Q: What chemical problem does this site pose for a binder?

A: The target, an aldolase from Methylocystaceae, presents a mostly helical surface where aromatic and aliphatic side chains lie among charged ones. A binder has to cover the greasy parts while accommodating the polar groups beside them.

Q: The target sequence is: MFETRERAEEAKYVHQRDVAFHVRALRDRMFGRWAARLMGMRNEAVEHYARYLAVSDIDGDDGQLIMVVRENLADFGVVGHRASEGRLRRKLERFHDIARTHLGATP

The starting design, a 67-residue minibinder, is: MSEEQKERIKKLASKMEKSAKIIIKELEEEKFELESSSSNSKESIEIINNQIEALESIIEFLRAFKQ

This is the structural model for those sequences.
């Protein structure tokens, strides 16, 4: 009985981890598309930047993700309030909520 | 597109390519560890393979773009 329950809990834990991974990947792609457009990218370049961000976020460190995007924005002259850490974090949080809803994940 | 914008995009593409190569190496190391494990890691390995393929596609695009 304990072994069967423990196996069920492990399977549930692994499934929840996989859902969270896909939510984060979708969130990062939306965040990346938004940032790419701010940098003046169009068409395929927008999608390539977004895919790069999503795949490069292997540790799930939102602070590092925001730092990378902020540096990229600054290189393109997008600075100040438009690229503040607070604005980027708020955008990332909003995209996280949207991605969670799209994939049917519950908080 | 201005010459300044073209230069900014080329510099970003170089940064992205360099970073993508490092990430591919890290993903290959993670895959090797999973393949060496006695646990069932087939789904995780498929995810890693898809991530590597995406990064390789991005690198090819970035190299063509820098021409």
């Amino acid at each position: 009985m304990f072994e069967t329950r423990e196996r069920a809990e492990e399977a549930k834990y692994v499934h929840q981890r996989d859902v969270a991974f896909h939510v984060r990947a979708l969130r990062d792609r939306m965040f990346g598309r938004w940032a790419a457009r701010l940098m003046g990218m169009r068409n395929e370049a927008v999608e390539h930047y977004a895919r790069y961000l999503a795949v490069s976020d292997i540790d799930g460190d939102d602070g590092q993700l925001i730092m990378v995007v902020r540096e990229n924005l600054a290189d393109f002259g997008v600075v100040g309030h438009r690229a503040s850490e607070g604005r980027l974090r708020r955008k990332l949080e909003r995209f996280h909520d949207i991605a969670r809803t799209h994939l049917g994940a519950t908080p | 597109m201005s010459e300044e914008q073209k230069e900014r995009i080329k510099k970003l593409a170089s940064k992205m390519e360099k970073s993508a190569k490092i990430i591919i190496k890290e993903l290959e190391e993670e895959k090797f560890e999973l393949e060496s494990s006695s646990s069932n890691s087939k789904e995780s390995i498929e995810i890693i393979n898809n991530q590597i393929e995406a990064l390789e596609s991005i690198i090819e695009f970035l190299r063509a773009f820098k021409q």

What kind of evidence is there?

A: All structures and changes in binding here come from computation, not experiment. Each round mutates the binder and is compared with the parent sequence, the best design up to that point.

Q: What happens with Lys15Pro/Glu26Gln?

A: In the binder's first helix, Lys15 forms a salt bridge with target Asp75, and Glu26 grazes target Ile58. The variant is predicted to bind much more weakly and has no reliable pose. Proline removes the charge and probably disrupts the helix, though the mutations are not tested separately.

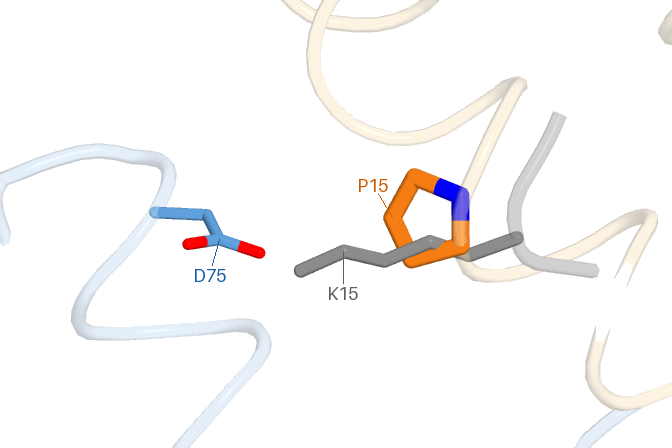
Lys15Pro beside target Asp75, with the old side chain gray, the new one orange and target residues blue. Each close-up shows one of several predicted models, with close polar atoms joined by dashes; only those that persist from model to model count as bonds in the text.

Q: And Glu26Phe alone?

A: In place of glutamate's glancing contact with target Ile58, phenylalanine leaves predicted binding about the same. The ring does rest against that isoleucine, but the contact may be too peripheral to matter. The parent sequence stays.

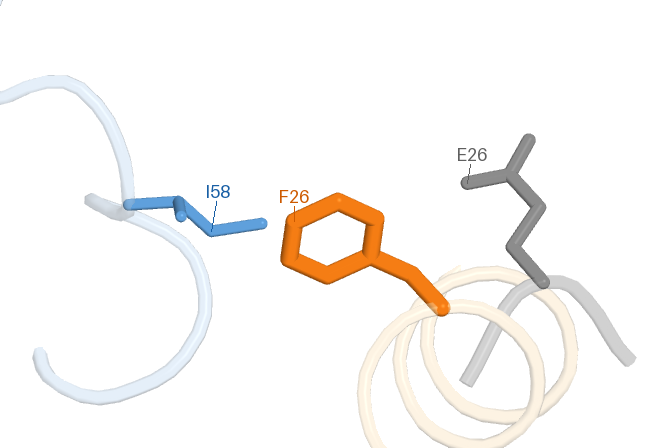
Glu26Phe beside target Ile58.

Q: How does Leu12Arg/Glu26Arg fare?

A: Leu12, in the first helix, nestles against target Tyr49, Asn72 and Phe76, while Glu26 only brushes the target. This pair is predicted to bind more weakly, with no dependable pose. A charge in leucine's largely aromatic surroundings is a plausible cause.

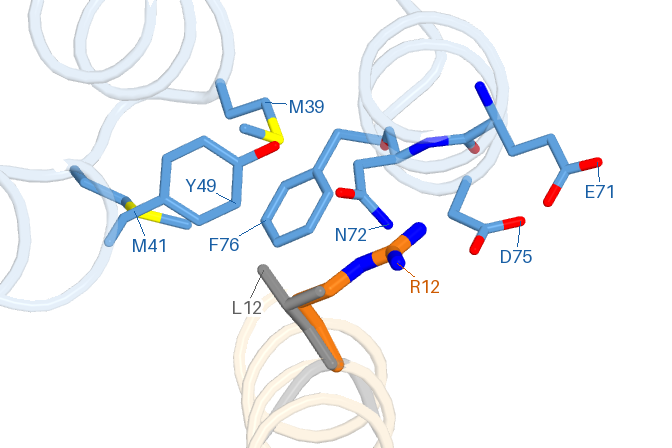
Leu12Arg, overlaid on the parent's pose, near target Tyr49, Asn72 and Phe76.

Q: What about Leu55Ile/Phe61Tyr, in the second helix?

A: Leu55 touches target Val55, and Phe61 lies against target Glu44, Ala45 and His48. Predicted binding hardly moves, so neither is kept. Isoleucine retains the valine contact, tyrosine retains only His48, and binder Phe65 settles on Ala45, perhaps compensating.

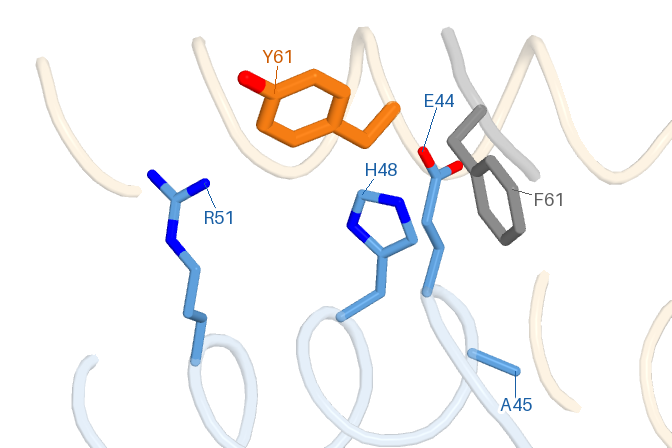
Phe61Tyr near target Glu44, Ala45 and His48.

Q: What does Ile58Leu do?

A: The binder's Ile58 sits against target Arg51 and Tyr52. The mutant is predicted to bind about as tightly as the parent sequence, which stays. Leucine holds Tyr52 but not Arg51, and small gains and losses appear elsewhere. These similarly sized hydrophobic side chains seem interchangeable here.

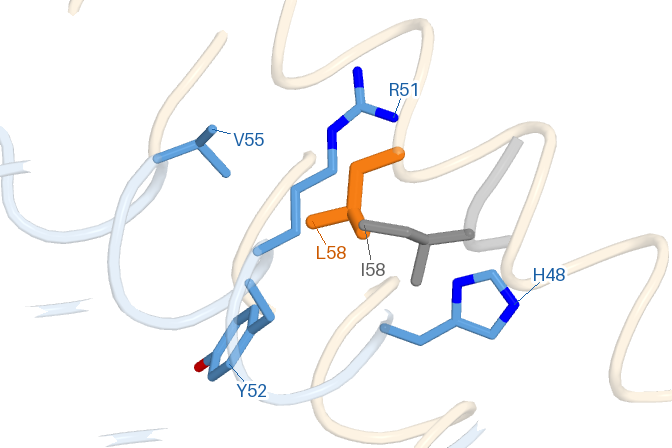
Ile58Leu near target Arg51 and Tyr52.

Q: And Ser19Asn/Ala54Gly?

A: Ser19, in the first helix, touches and hydrogen-bonds to target Tyr52. Ala54, in the second, skims target Arg51 and Val55. The variant is predicted to bind more tightly and becomes the parent sequence. Asparagine keeps the hydrogen bond, and glycine only skims Arg51. Binder Ile9 gains target Met41, and binder Ile23 and Leu27 gain target Ile58, although binder Arg8 loses its hydrogen bond to the backbone of target Phe76. The binder may be seating itself differently, but neither mutation can be credited alone.

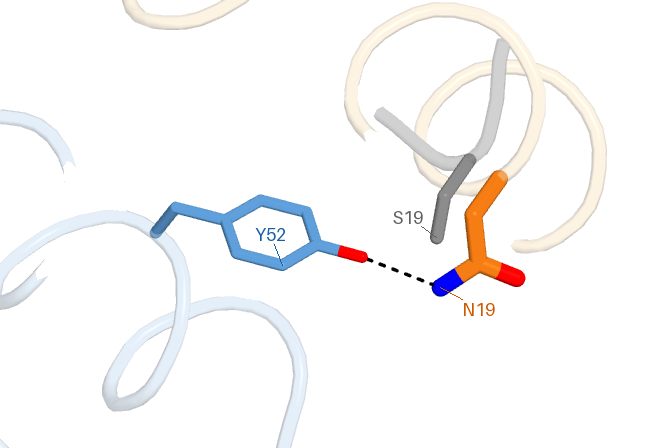
Ser19Asn beside target Tyr52.

Q: What comes of Gln5Met?

A: Gln5, early in the first helix, hydrogen-bonds to the backbone of target Met39 and touches Phe76. Tighter binding is predicted, and the mutation is carried forward. Methionine lies against target Gly40 and Phe76, while binder Arg8 regains its hydrogen bond. A flexible nonpolar chain probably suits this spot better than an amide.

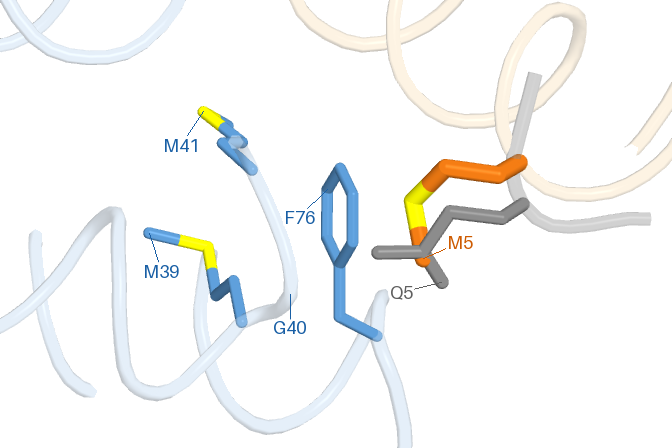
Gln5Met near target Met39, Gly40 and Phe76.

Q: What about Leu12Phe/Phe65Pro?

A: Leu12 sits against target Tyr49, Asn72 and Phe76, and Phe65, late in the second helix, just reaches target Ala45. Binding is predicted to be much weaker, and no convincing pose emerges. The larger ring may crowd leucine's space, proline may distort the helix end, or both.

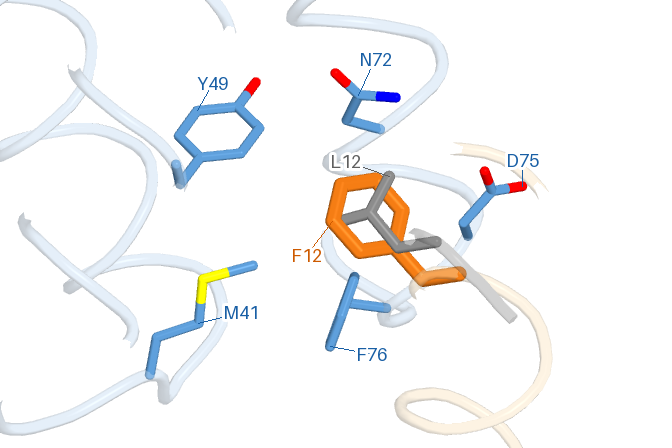
Leu12Phe near target Tyr49, Asn72 and Phe76.

Q: How does Ile58Phe/Leu62Ile do?

A: Binder Ile58 now contacts target His48, Arg51 and Tyr52, while Leu62 has no lasting contact. The pair is predicted to bind more tightly and joins the parent sequence. Phe58 spans target Arg51, Tyr52 and Val55, and Ile62 takes up His48. Binder Phe65 also gains target Glu44 and His48, and binder Ile9 gains Ala45. Together the mutations seem to cover this target helix more fully.

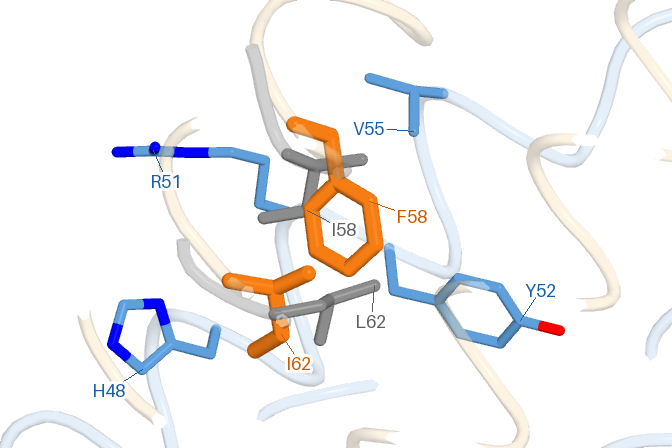
Ile58Phe/Leu62Ile near target His48, Arg51, Tyr52 and Val55.

Q: And Ser57Gln/Phe61Gly?

A: Ser57 makes no consistent contact, and Phe61 by now leans on target Arg51. The prediction is tighter binding, so both are kept. Gln57 only grazes target Arg51, and Gly61 only grazes His48. These contacts do not explain the gain.

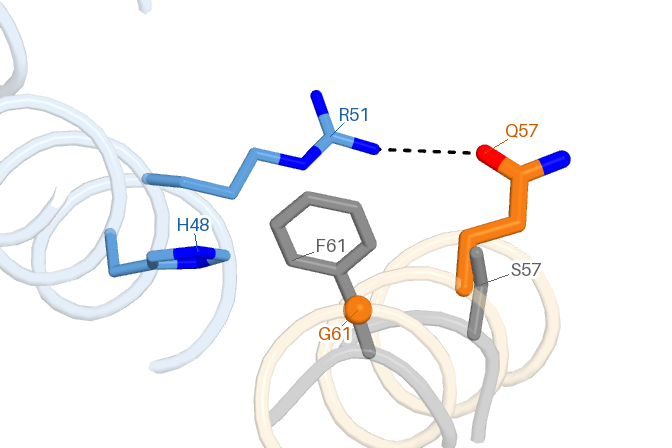
Ser57Gln/Phe61Gly near target His48 and Arg51.

Q: What happens with Glu43Val/Phe58Gln?

A: Glu43, in the second helix, forms a salt bridge with target Arg17, and Phe58 covers target Arg51, Tyr52 and Val55. The variant is predicted to bind much more weakly. Valine makes no stable contact, glutamine loses Tyr52, and binder Ile9, Ile62 and Phe65 also lose contacts. Both the missing charge and the missing ring could contribute.

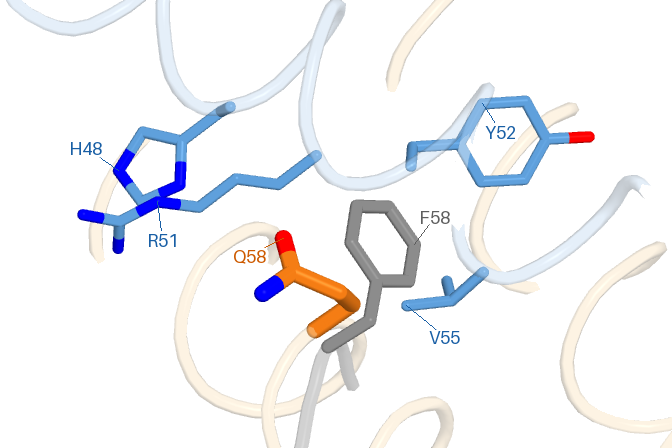
Phe58Gln near target Arg51, Tyr52 and Val55.

Q: And Phe58His by itself?

A: This changes only the ring lying across target Arg51, Tyr52 and Val55. Predicted binding is much weaker. Histidine keeps just Val55, while binder Ile62 leaves target His48 and the salt bridge to target Arg17 disappears. A smaller, more polar ring apparently cannot supply the nonpolar surface that steadies this helix.

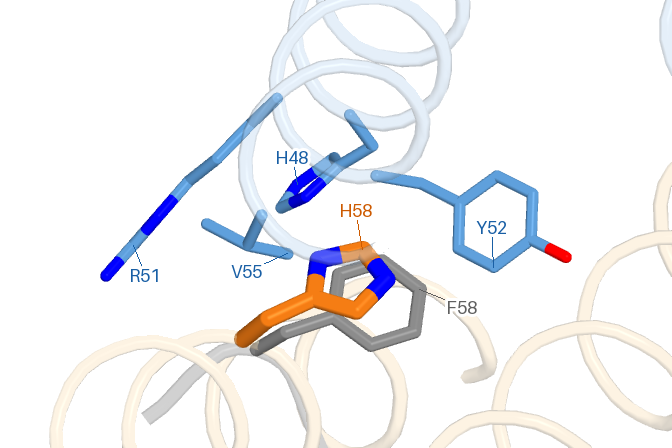
Phe58His near target Arg51, Tyr52 and Val55.

Q: What does Phe65Leu do?

A: Phe65 rests on target Glu44, Ala45 and His48. Predicted binding is essentially unchanged, and phenylalanine stays. Leucine keeps Ala45 and His48, and the backbone of binder Gly61 gains a hydrogen bond to His48. Nonpolar bulk seems sufficient here, aromatic or not.

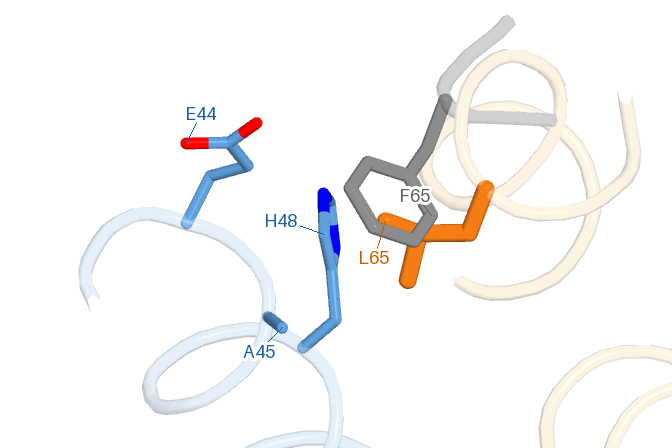
Phe65Leu near target Glu44, Ala45 and His48, with the old binder overlaid on the new pose.

Q: What about Arg8Glu/Gly61Ala?

A: Arg8 lies against target Phe76 and hydrogen-bonds to its backbone, while Gly61 brushes target His48. The pair is predicted to bind much more weakly. Glutamate still touches Phe76 but loses the hydrogen bond, and alanine merely brushes His48. A carboxylate cannot donate to a backbone carbonyl and may be repelled by target Asp75, though alanine's share is unknown.

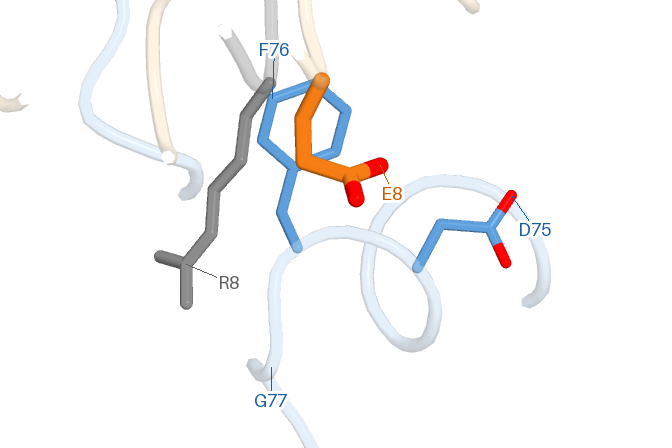
Arg8Glu near target Asp75, Phe76 and Gly77.

Q: How does Ile9Thr/Leu55Phe fare?

A: Ile9 fits against target Met41, Ala45 and Phe76, and Leu55 meets target Val55. Much weaker binding is predicted. Threonine scarcely reaches isoleucine's partners. Phenylalanine spreads over target Val55, Ser56 and Ile58, while binder Ile23 loses those last two and the Arg17 salt bridge breaks. One mutation may leave a gap while the other displaces a neighbor.

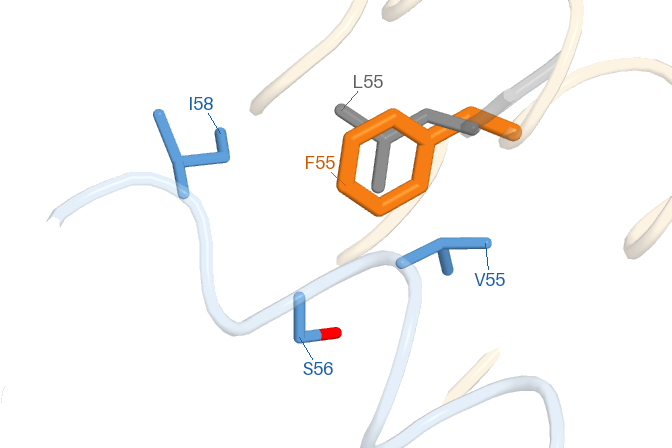
Leu55Phe near target Val55, Ser56 and Ile58.

Q: And Leu27Glu/Phe65Arg?

A: Leu27, in the first helix, contacts target Ile58, and Phe65 covers target Glu44, Ala45 and His48. This variant is predicted to bind much more weakly. Glutamate barely reaches Ile58, and arginine keeps Glu44 and His48 but loses Ala45. Both put charge against nonpolar target side chains, which is probably costly.

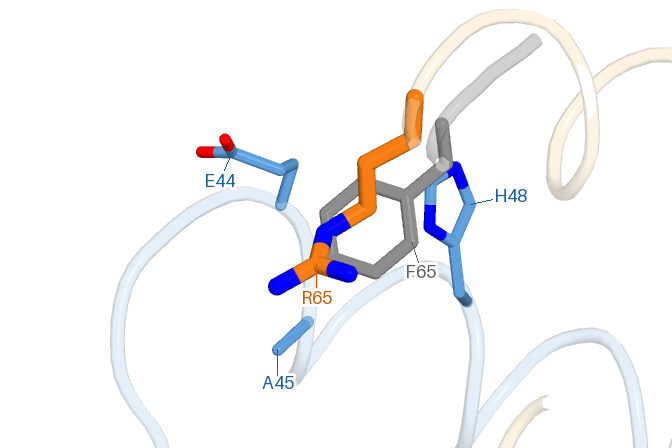
Phe65Arg near target Glu44, Ala45 and His48.

Q: What comes of Leu12Asp/Ile23Met?

A: Leu12 lies against target Tyr49 and Phe76, and Ile23 against target Ser56 and Ile58. Predicted binding is much weaker, with no trustworthy pose. Burying a carboxylate against aromatic rings is the likelier cause, although methionine's effect is not isolated.

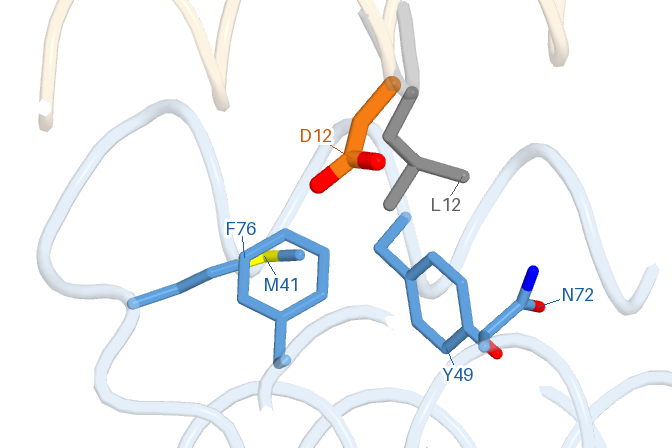
Leu12Asp, overlaid on the parent's pose, near target Tyr49 and Phe76.

Q: What about Glu43Leu/Phe58Met?

A: Glu43 pairs with target Arg17, and Phe58 spans target Arg51, Tyr52 and Val55. The variant is predicted to bind more weakly. Leucine only grazes Arg17, while methionine keeps all of phenylalanine's partners. The lost salt bridge may be responsible, or a flexible chain may fill the space less well than a ring.

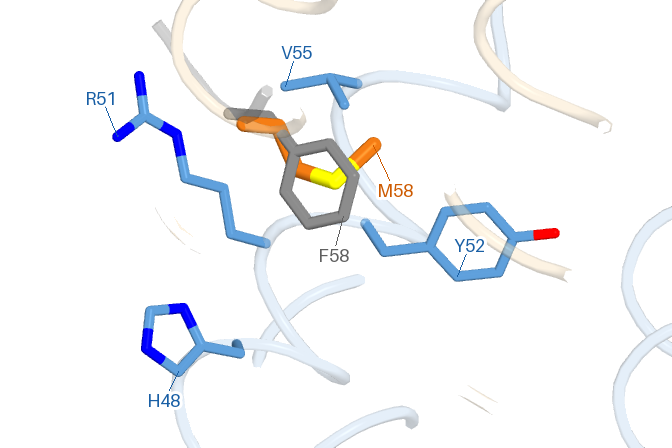
Phe58Met near target Arg51, Tyr52 and Val55.

Q: Which design is best overall?

A: The one carrying Gln5Met/Ser19Asn/Ala54Gly/Ser57Gln/Ile58Phe/Phe61Gly/Leu62Ile. It has a confidently modelled interface and is predicted to bind much more tightly than the starting design.

Its sequence is: MSEEMKERIKKLASKMEKNAKIIIKELEEEKFELESSSSNSKESIEIINNQIEGLEQFIEGIRAFKQ

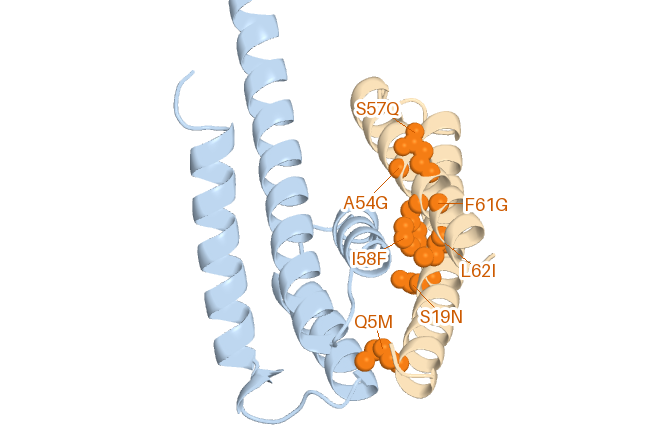
The final complex, with the target pale blue, the binder pale orange and side chains that differ from the start as orange spheres.

Q: So what does this target want from a binder?

A: On the first helix, the predictions favor nonpolar side chains at Met5, Ile9 and Leu12 around target Phe76, with Met16 against target Tyr49 and Tyr52, and Ile23 and Leu27 against target Ile58. On the second, they favor Leu55 against target Val55, phenylalanine at 58 across target Arg51, Tyr52 and Val55, Ile62 against target His48, and phenylalanine or leucine at 65. Position 61 needs no ring.

The favored polar contacts join binder Arg8 to the backbone of target Phe76, binder Lys15 to target Asp75, binder Asn19 to target Tyr52, and binder Glu43 to target Arg17.

The predictions argue against proline in the helices, charges at binder positions 12, 27 and 65, an acid at 8, and polar replacements at 9 or 58. Larger rings at 12 or 55 and loss of the acid at 43 are also suspect. Most of these warnings rest on paired mutations, and only the one against histidine at 58 rests on a mutation made alone.